Binder variants against a putative Listeria transcriptional regulator

The target was a putative transcriptional regulator from Listeria: MMKMDNIGYLFMNCSKKLKYELNEALMMKNITIQQWTVMNQVELNNSWGKTSTSVEIGKNLDMDKPTISGIVKRLEKKGYIIKERNIEDNRSYYLQLTSDGKHIVQACQQLSDEIVKFFLKPLTKHEITNLQNILMKLNKEEF

The starting design was an 83-residue minibinder: SDILTLEEKENFVDKRLGRLYDLKGLFKASNDVEEKRAIAKEMGEILDEIPAYVKRFGLNEKEYRDEYNSFKSSYEEFRAELS

The two are predicted to dock like this:
Amino acid sequence: MMKMDNIGYLFMNCSKKLKYELNEALMMKNITIQQWTVMNQVELNNSWGKTSTSVEIGKNLDMDKPTISGIVKRLEKKGYIIKERNIEDNRSYYLQLTSDGKHIVQACQQLSDEIVKFFLKPLTKHEITNLQNILMKLNKEEF
Amino acid sequence: SDILTLEEKENFVDKRLGRLYDLKGLFKASNDVEEKRAIAKEMGEILDEIPAYVKRFGLNEKEYRDEYNSFKSSYEEFRAELS
């Protein structure tokens, strides 16, 4: 009989290892994964004409208000995000990436691609393809 | 350490807040009691560390208070679930 809880532990460990390596690499750019993720979501929402307030970004990323507020404040201090007043609701602000913010998002994406490639290095090309297909099935995403 | 810049000191704390965020998500996603206990234990250790680093680095405690307390509240809920 196969021990299914061993598979769950393996998934958790692999995720922990990948996030650790990515976080260590991103800290060379003085950015956490969460900070990078927030910037990506701001850019995504703006490119699709969706609302980019802190509340909406927090909802998209399943972050509570204190968490998203702290991240936004830190990114603003770094010069990567600015707030623009919502003329229709004077108590809310739209988030926008600065030019520097757009550059760091791209630099982090390139670094992320290198880290993932290194992480998957023990696998053959065939195994990587199979792994991708398996993970897509498990996510059960709809378009 | 006075060797670190202000930004590096802030990022040191931000990394730990980011880890708490990740652990909170992992706890909620887990169906394994022993895995949940390990996650909660790590959360508790980080929650003990953050105030000490904020003080040691001379950072503004008020800047982190609400975010820290939110994670501490989640941690206390998780401990109650496991007791």

Every structure and binding outcome described here was computed rather than measured.

Variant 1. Consider aspartate 22 to glutamine, in the binder's first helix, which worsened predicted binding relative to the starting design, the initial reference. Asp22 had rested against target Lys19, formed a salt bridge with it and hydrogen-bonded to target Gln34. Glutamine can form hydrogen bonds but is longer and uncharged, so losing the charge pair was a plausible cause. The variant could not be placed reliably on the target and was dropped.

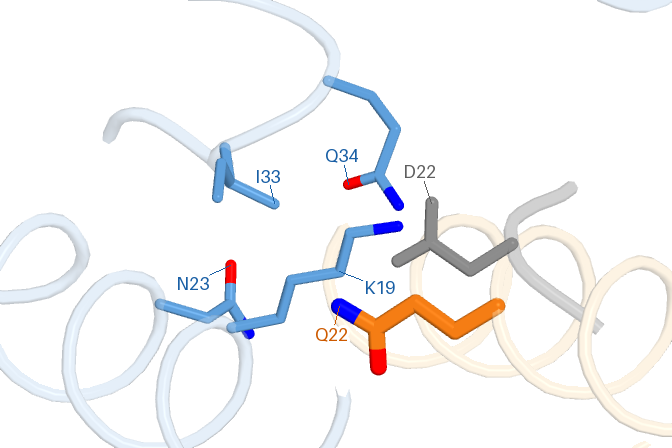
Aspartate 22 to glutamine, with the old side chain in gray, the new one in orange, and target Lys19, Asn23, Ile33 and Gln34 in blue. Each close-up shows one of several predicted models, with close polar atoms joined by dashes; only those that persist from model to model count as bonds in the text.

Variant 2. When aspartate 14 to leucine in helix 1 and serine 70 to tyrosine in helix 3 were introduced, the predicted verdict was impaired binding. Asp14 had hydrogen-bonded to target Gln35 and formed a salt bridge with target Arg74, while Ser70 had hydrogen-bonded to target Asp64 and touched target Pro66. Leucine cannot replace those polar bonds, and tyrosine may have been too bulky. With two substitutions and an uncertain model of the complex, neither could be singled out.

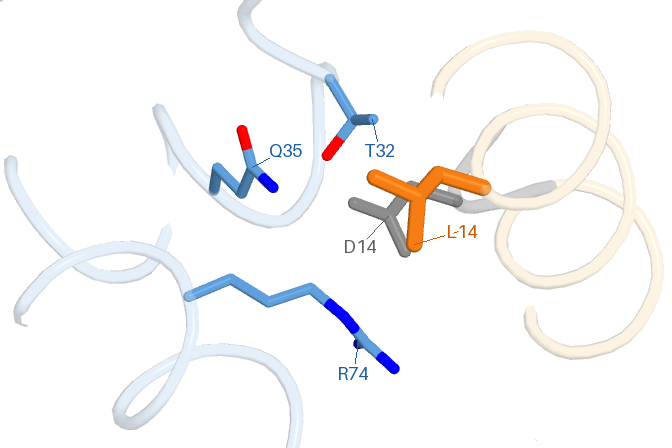
Aspartate 14 to leucine, beside target Thr32, Gln35 and Arg74.

Variant 3. Following arginine 19 to lysine in helix 1 and aspartate 66 to alanine in helix 3, the target was predicted to be bound about as well as by the reference. Binder Arg19 had sat near target Lys16, a like charge, whereas the lysine, also positive, made no lasting contact. Position 66 only grazed target Pro66 with either side chain. Neither substitution was kept.

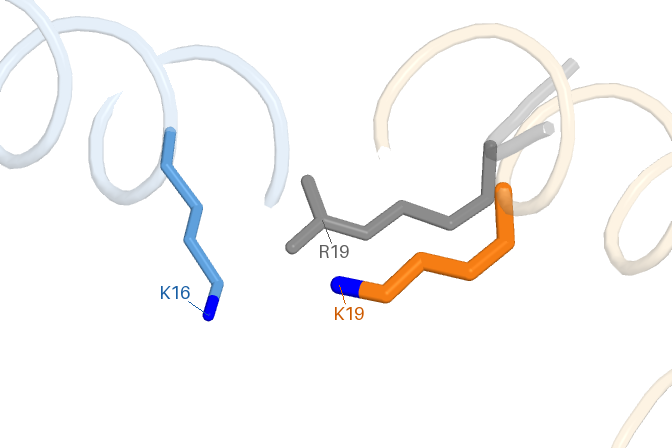
Arginine 19 to lysine, near target Lys16.

Variant 4. Swapped into the reference, glutamate 35 to phenylalanine in helix 2 did not appreciably alter predicted binding. The glutamate had just brushed target Met12, and the phenylalanine found no consistent partner. An aromatic ring can pair well with methionine, but that opportunity apparently went unused here.

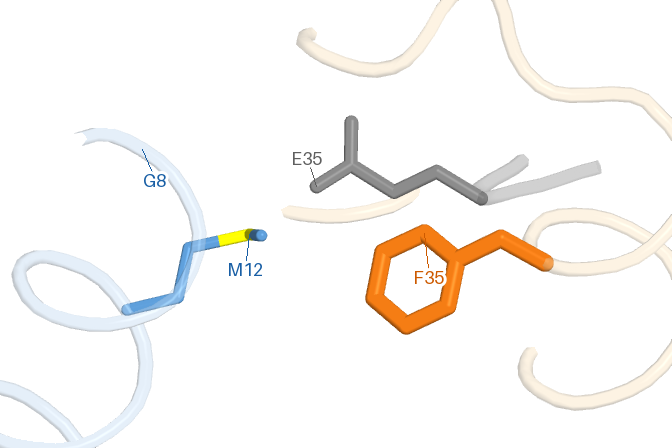
Glutamate 35 to phenylalanine, with target Gly8 and Met12.

Variant 5. Predicted binding strength for the aspartate 14 to histidine variant seemed lower than for the reference. No dependable arrangement of the complex emerged, but this single substitution showed that position 14 mattered by itself. Histidine is larger than aspartate and lacks its negative charge, which probably made it a poor partner for the site formed by target Gln35 and Arg74.

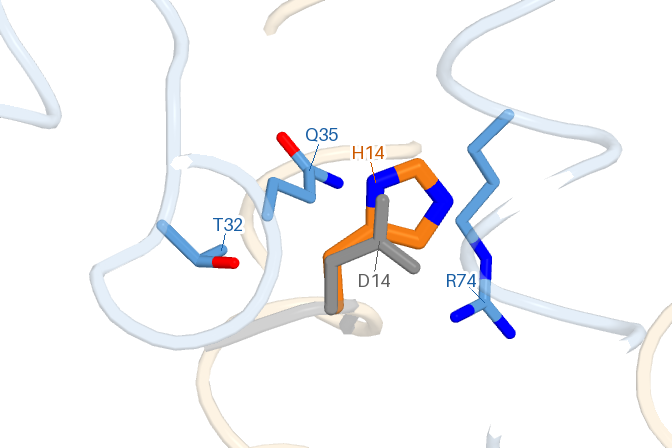
Aspartate 14 to histidine, next to target Thr32, Gln35 and Arg74.

Variant 6. Consider glutamate 63 to tyrosine in helix 3, which left predicted binding about the same. Glu63 had scarcely reached target Lys73 and Arg74. The tyrosine lay against both and made a backbone hydrogen bond with Lys73, while binder Asn11 lost its contact with target Met27. Aromatic rings suit the long side chains of basic residues, but the gain and loss may have cancelled.

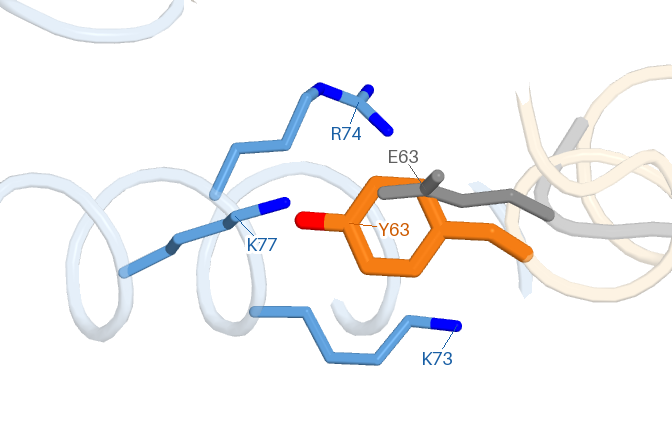
Glutamate 63 to tyrosine, with target Lys73, Arg74 and Lys77.

Variant 7. When glutamate 35 to leucine was introduced, the predicted verdict was essentially no change. Leucine settled against target Met12, which the glutamate had only skimmed. The two hydrophobic side chains were chemically compatible, yet their contact seemed to contribute little. The starting design remained the reference.

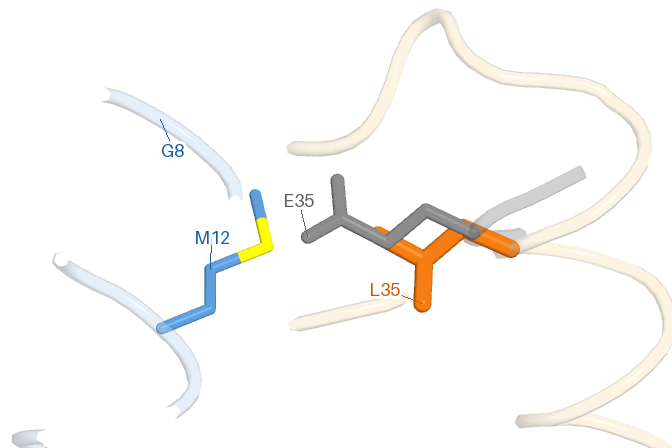
Glutamate 35 to leucine, near target Gly8 and Met12.

Variant 8. Following leucine 26 to glutamate in helix 1 and glutamate 35 to aspartate in helix 2, the target was predicted to be bound better than by the reference. Leu26 had had no regular partner, whereas Glu26 lay against target Lys16. Asp35 exchanged a marginal contact with target Met12 for a salt bridge to that same lysine. Placing two acidic groups near a positive charge probably helped, although their contributions could not be separated. This variant became the reference.

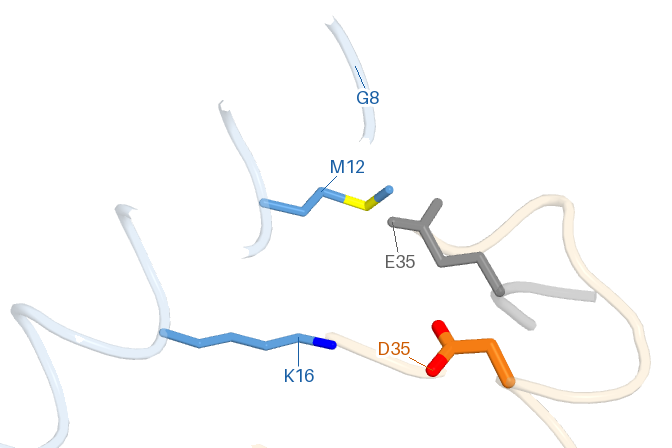
Glutamate 35 to aspartate, with target Gly8, Met12 and Lys16.

Variant 9. Swapped into the reference, glycine 18 to asparagine and glutamate 26 to methionine, both in helix 1, severely impaired predicted binding. Gly18 had made a backbone hydrogen bond with target Gln34, a close approach that a side chain might obstruct. Methionine also removed a negative charge beside target Lys16. Either could have hurt, and the modelled complex was too uncertain to show their new contacts.

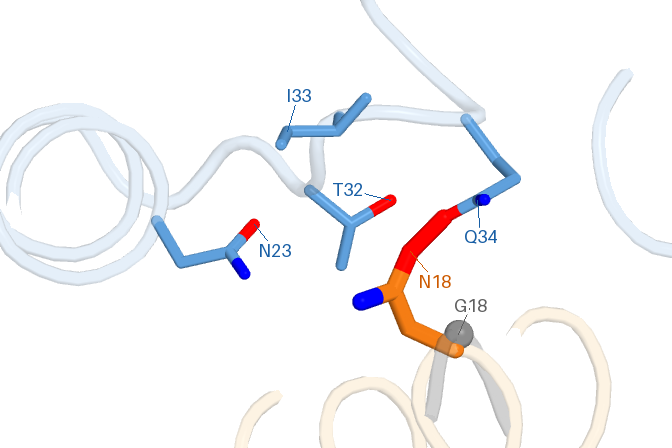
Glycine 18 to asparagine, among target Asn23, Thr32, Ile33 and Gln34.

Variant 10. Predicted binding strength for the tyrosine 21 to phenylalanine variant seemed higher than for the reference. In helix 1, Tyr21 had nestled against target Gln34 and Met63 and hydrogen-bonded to the backbone of target Leu61. Phenylalanine kept both ring contacts and gave up the hydrogen bond. A hydroxyl must shed water to enter an interface, and its bond here may not have repaid that cost. Phe21 was carried forward.

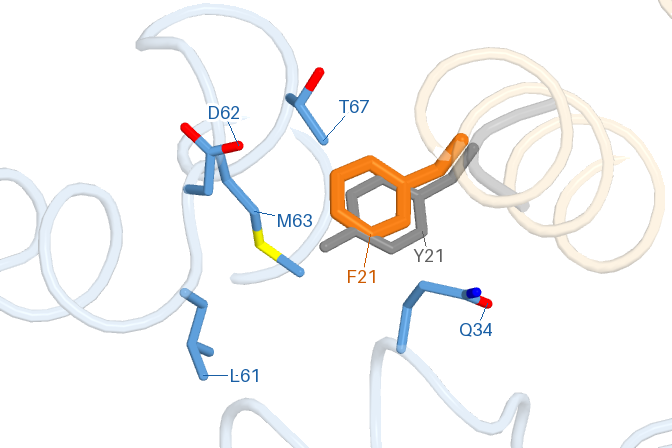
Tyrosine 21 to phenylalanine, with target Gln34, Leu61, Asp62, Met63 and Thr67.

Variant 11. Consider asparagine 11 to lysine in helix 1, which made predicted binding far worse. Asn11 had fitted against target Met27 and Asn30, with hydrogen bonds to target Asn30 and Lys78. The lysine engaged only Met27, touching it and bonding to its backbone. Binder Glu7 also lost its salt bridge to target Lys78, and binder Asp14 its packing against target Arg74. A long, positive side chain near Lys78 may have unsettled this whole polar cluster.

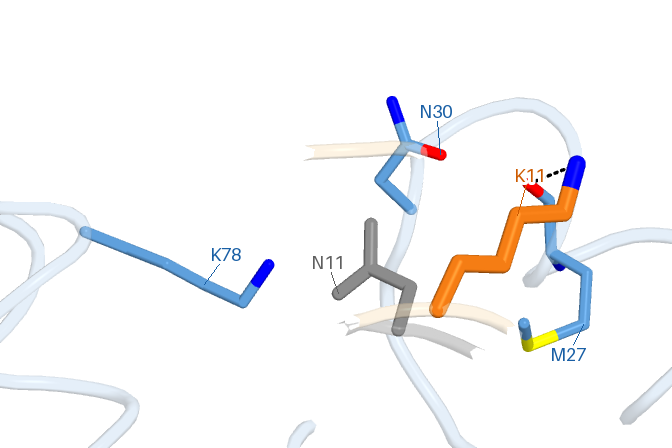
Asparagine 11 to lysine, beside target Met27, Asn30 and Lys78.

Variant 12. When lysine 15 to asparagine was introduced in helix 1, the predicted verdict was improved binding. A salt bridge to target Glu24 gave way to a hydrogen bond with target Asn23, while contact with target Met27 persisted. Elsewhere, binder Asn11 lost its hydrogen bonds to target Asn30 and Lys78, and binder Asp22 its packing against target Lys19. The shorter amide may have fitted better, but the contacts alone did not explain the gain. Asn15 joined the reference.

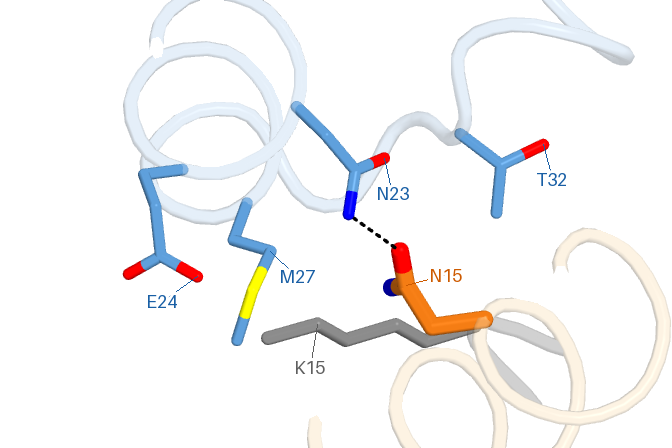
Lysine 15 to asparagine, with target Asn23, Glu24, Met27 and Thr32.

Variant 13. Following aspartate 14 to glutamine in helix 1 and glutamate 67 to glutamine in helix 3, the target was predicted to be bound far worse than by the reference. Both acids had formed salt bridges with target Arg74. Asp14 had also bonded to target Gln35, and Glu67 had leaned on target Pro66 and Thr67. The variant gave no trustworthy binding geometry, but neutralizing two partners of one arginine was a likely cause.

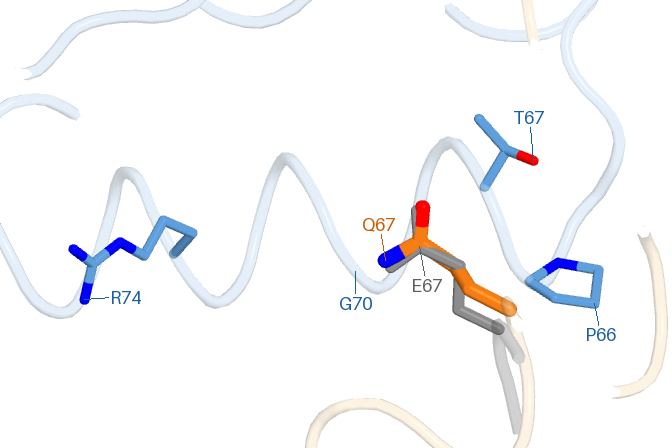
Glutamate 67 to glutamine, near target Pro66, Thr67, Gly70 and Arg74.

Variant 14. Swapped into the reference, aspartate 14 to serine and, in helix 3, tyrosine 64 to glutamate greatly impaired predicted binding. Ser14 hydrogen-bonded to target Gln35 and Arg74 but could not retain the salt bridge, and position 64 only brushed Arg74 before and after. The binder shifted, breaking the hydrogen bond from its Asn15 to target Asn23 and the salt bridge from its Glu63 to target Lys77. This suggested that hydrogen bonds could not replace the charge at position 14, although Glu64 may have shared the blame.

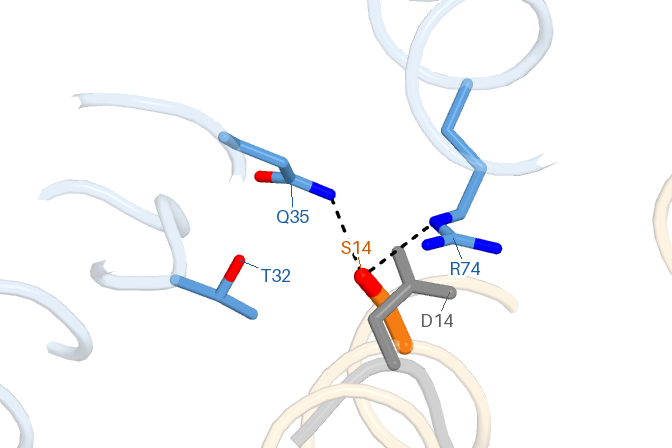
Aspartate 14 to serine, with target Thr32, Gln35 and Arg74.

Variant 15. Predicted binding strength for the glycine 18 to glutamine variant seemed far lower than for the reference. Where glycine had made a backbone hydrogen bond with target Gln34, glutamine bonded to target Asn23 and to the backbone of target Ile33 and Gln34, pressing against both. Meanwhile, binder Asp22 lost its hydrogen bond to Gln34. Despite its added contacts, the side chain probably crowded a spot where helix 1 needed to lie close to the target.

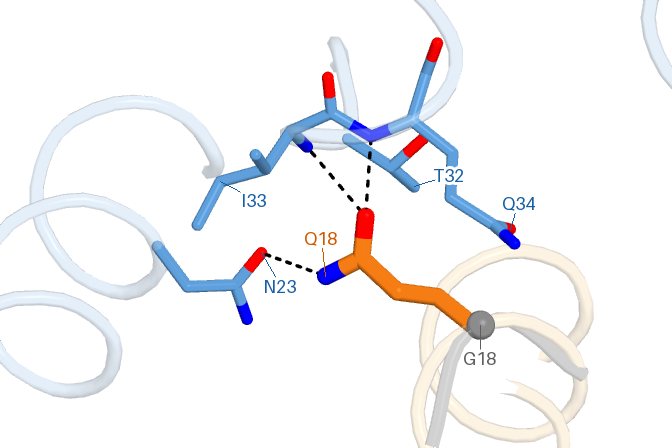
Glycine 18 to glutamine, beside target Asn23, Thr32, Ile33 and Gln34.

Variant 16. Consider glutamate 67 to aspartate with phenylalanine 71 to tryptophan, both in helix 3, which sharply worsened predicted binding. Glu67 had lain along target Pro66 and Thr67 and reached target Arg74, whereas the shorter Asp67 only hydrogen-bonded to Thr67. Either ring at position 71 hardly met Thr67. Binder Glu10 and Glu63 gained salt bridges to Arg74, but binder Lys24 lost its bridge to target Asp64. Reduced reach or added bulk may have rearranged the charge pairs unfavorably.

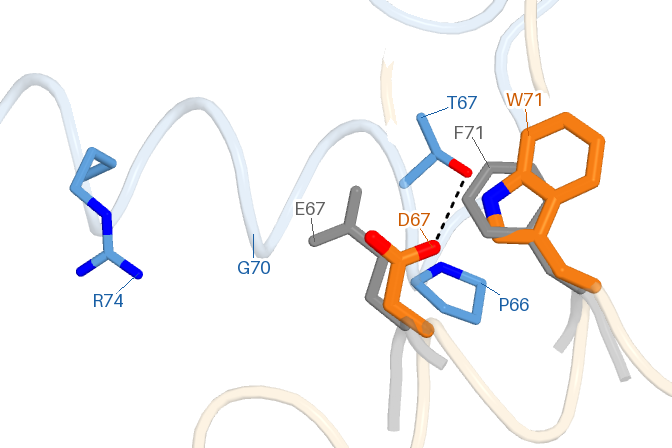
Glutamate 67 to aspartate and phenylalanine 71 to tryptophan, with target Pro66, Thr67, Gly70 and Arg74.

Variant 17. When isoleucine 3 to glycine in a loop and valine 54 to isoleucine in helix 2 were introduced, the predicted verdict was improved binding. Neither position held a lasting contact with the target, before or after. Elsewhere, binder Asp22 regained its packing against target Lys19, and binder Tyr64 settled against target Arg74. A subtle adjustment of the binder's fold was possible, but direct contacts offered no explanation. Both substitutions were kept.

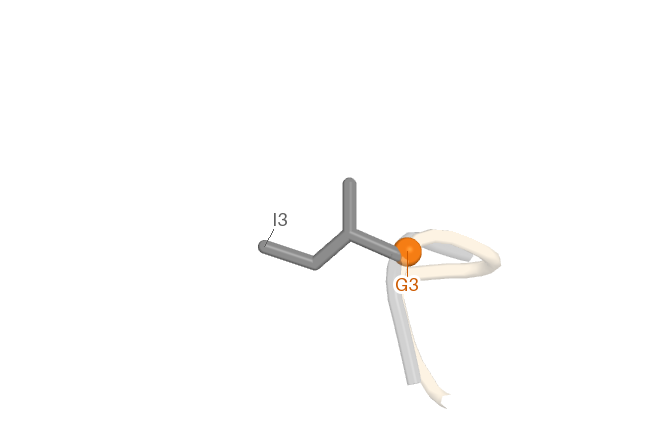
Isoleucine 3 to glycine, with no target residue close enough to be drawn.

Variant 17 was the best design overall, with far better predicted binding than the start. It carried the new residues Gly3, Asn15, Phe21, Glu26, Asp35 and Ile54 in this sequence: SDGLTLEEKENFVDNRLGRLFDLKGEFKASNDVEDKRAIAKEMGEILDEIPAYIKRFGLNEKEYRDEYNSFKSSYEEFRAELS

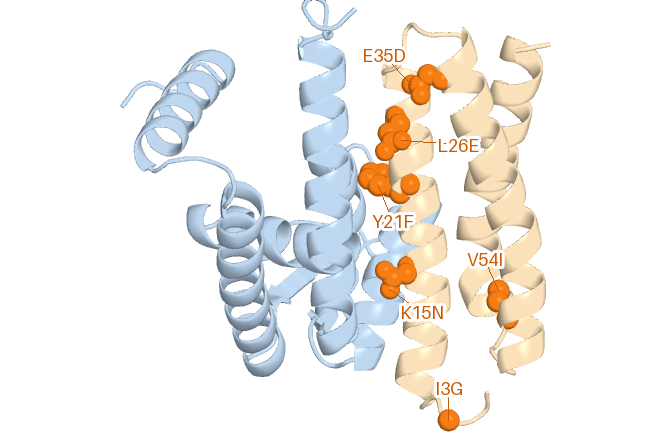
The whole final complex, with the target in pale blue, the binder in pale orange and the side chains that differ from the start as orange spheres.

The predictions favored a binder that laid helix 1 close to the target and met its positive residues with acidic side chains. The clearest preferences were aspartate at binder position 14, facing target Gln35 and Arg74, aspartate at 22, facing target Lys19 and Gln34, and glycine at 18 between them. Neutral asparagines suited positions 11 and 15, and phenylalanine suited position 21, against target Gln34 and Met63. Binder Glu26 and Asp35 were favored as a pair near target Lys16, although only Glu26 held that contact in the final model. Binder Glu7, Glu10 and Glu63 paired with target Lys77 or Lys78, while binder Lys24, Glu67 and Ser70 covered the patch around target Asp64, Pro66 and Thr67.

The predictions argued against removing the charge at binder position 14 or 22, enlarging position 18 or placing lysine at 11. Neutralizing or shortening Glu67 was also disfavored, though each was tested only alongside another substitution. Hydrophobic side chains at 35 and tyrosine at 63 brought no clear predicted benefit, so matching charge and shape appeared to matter more than adding contacts.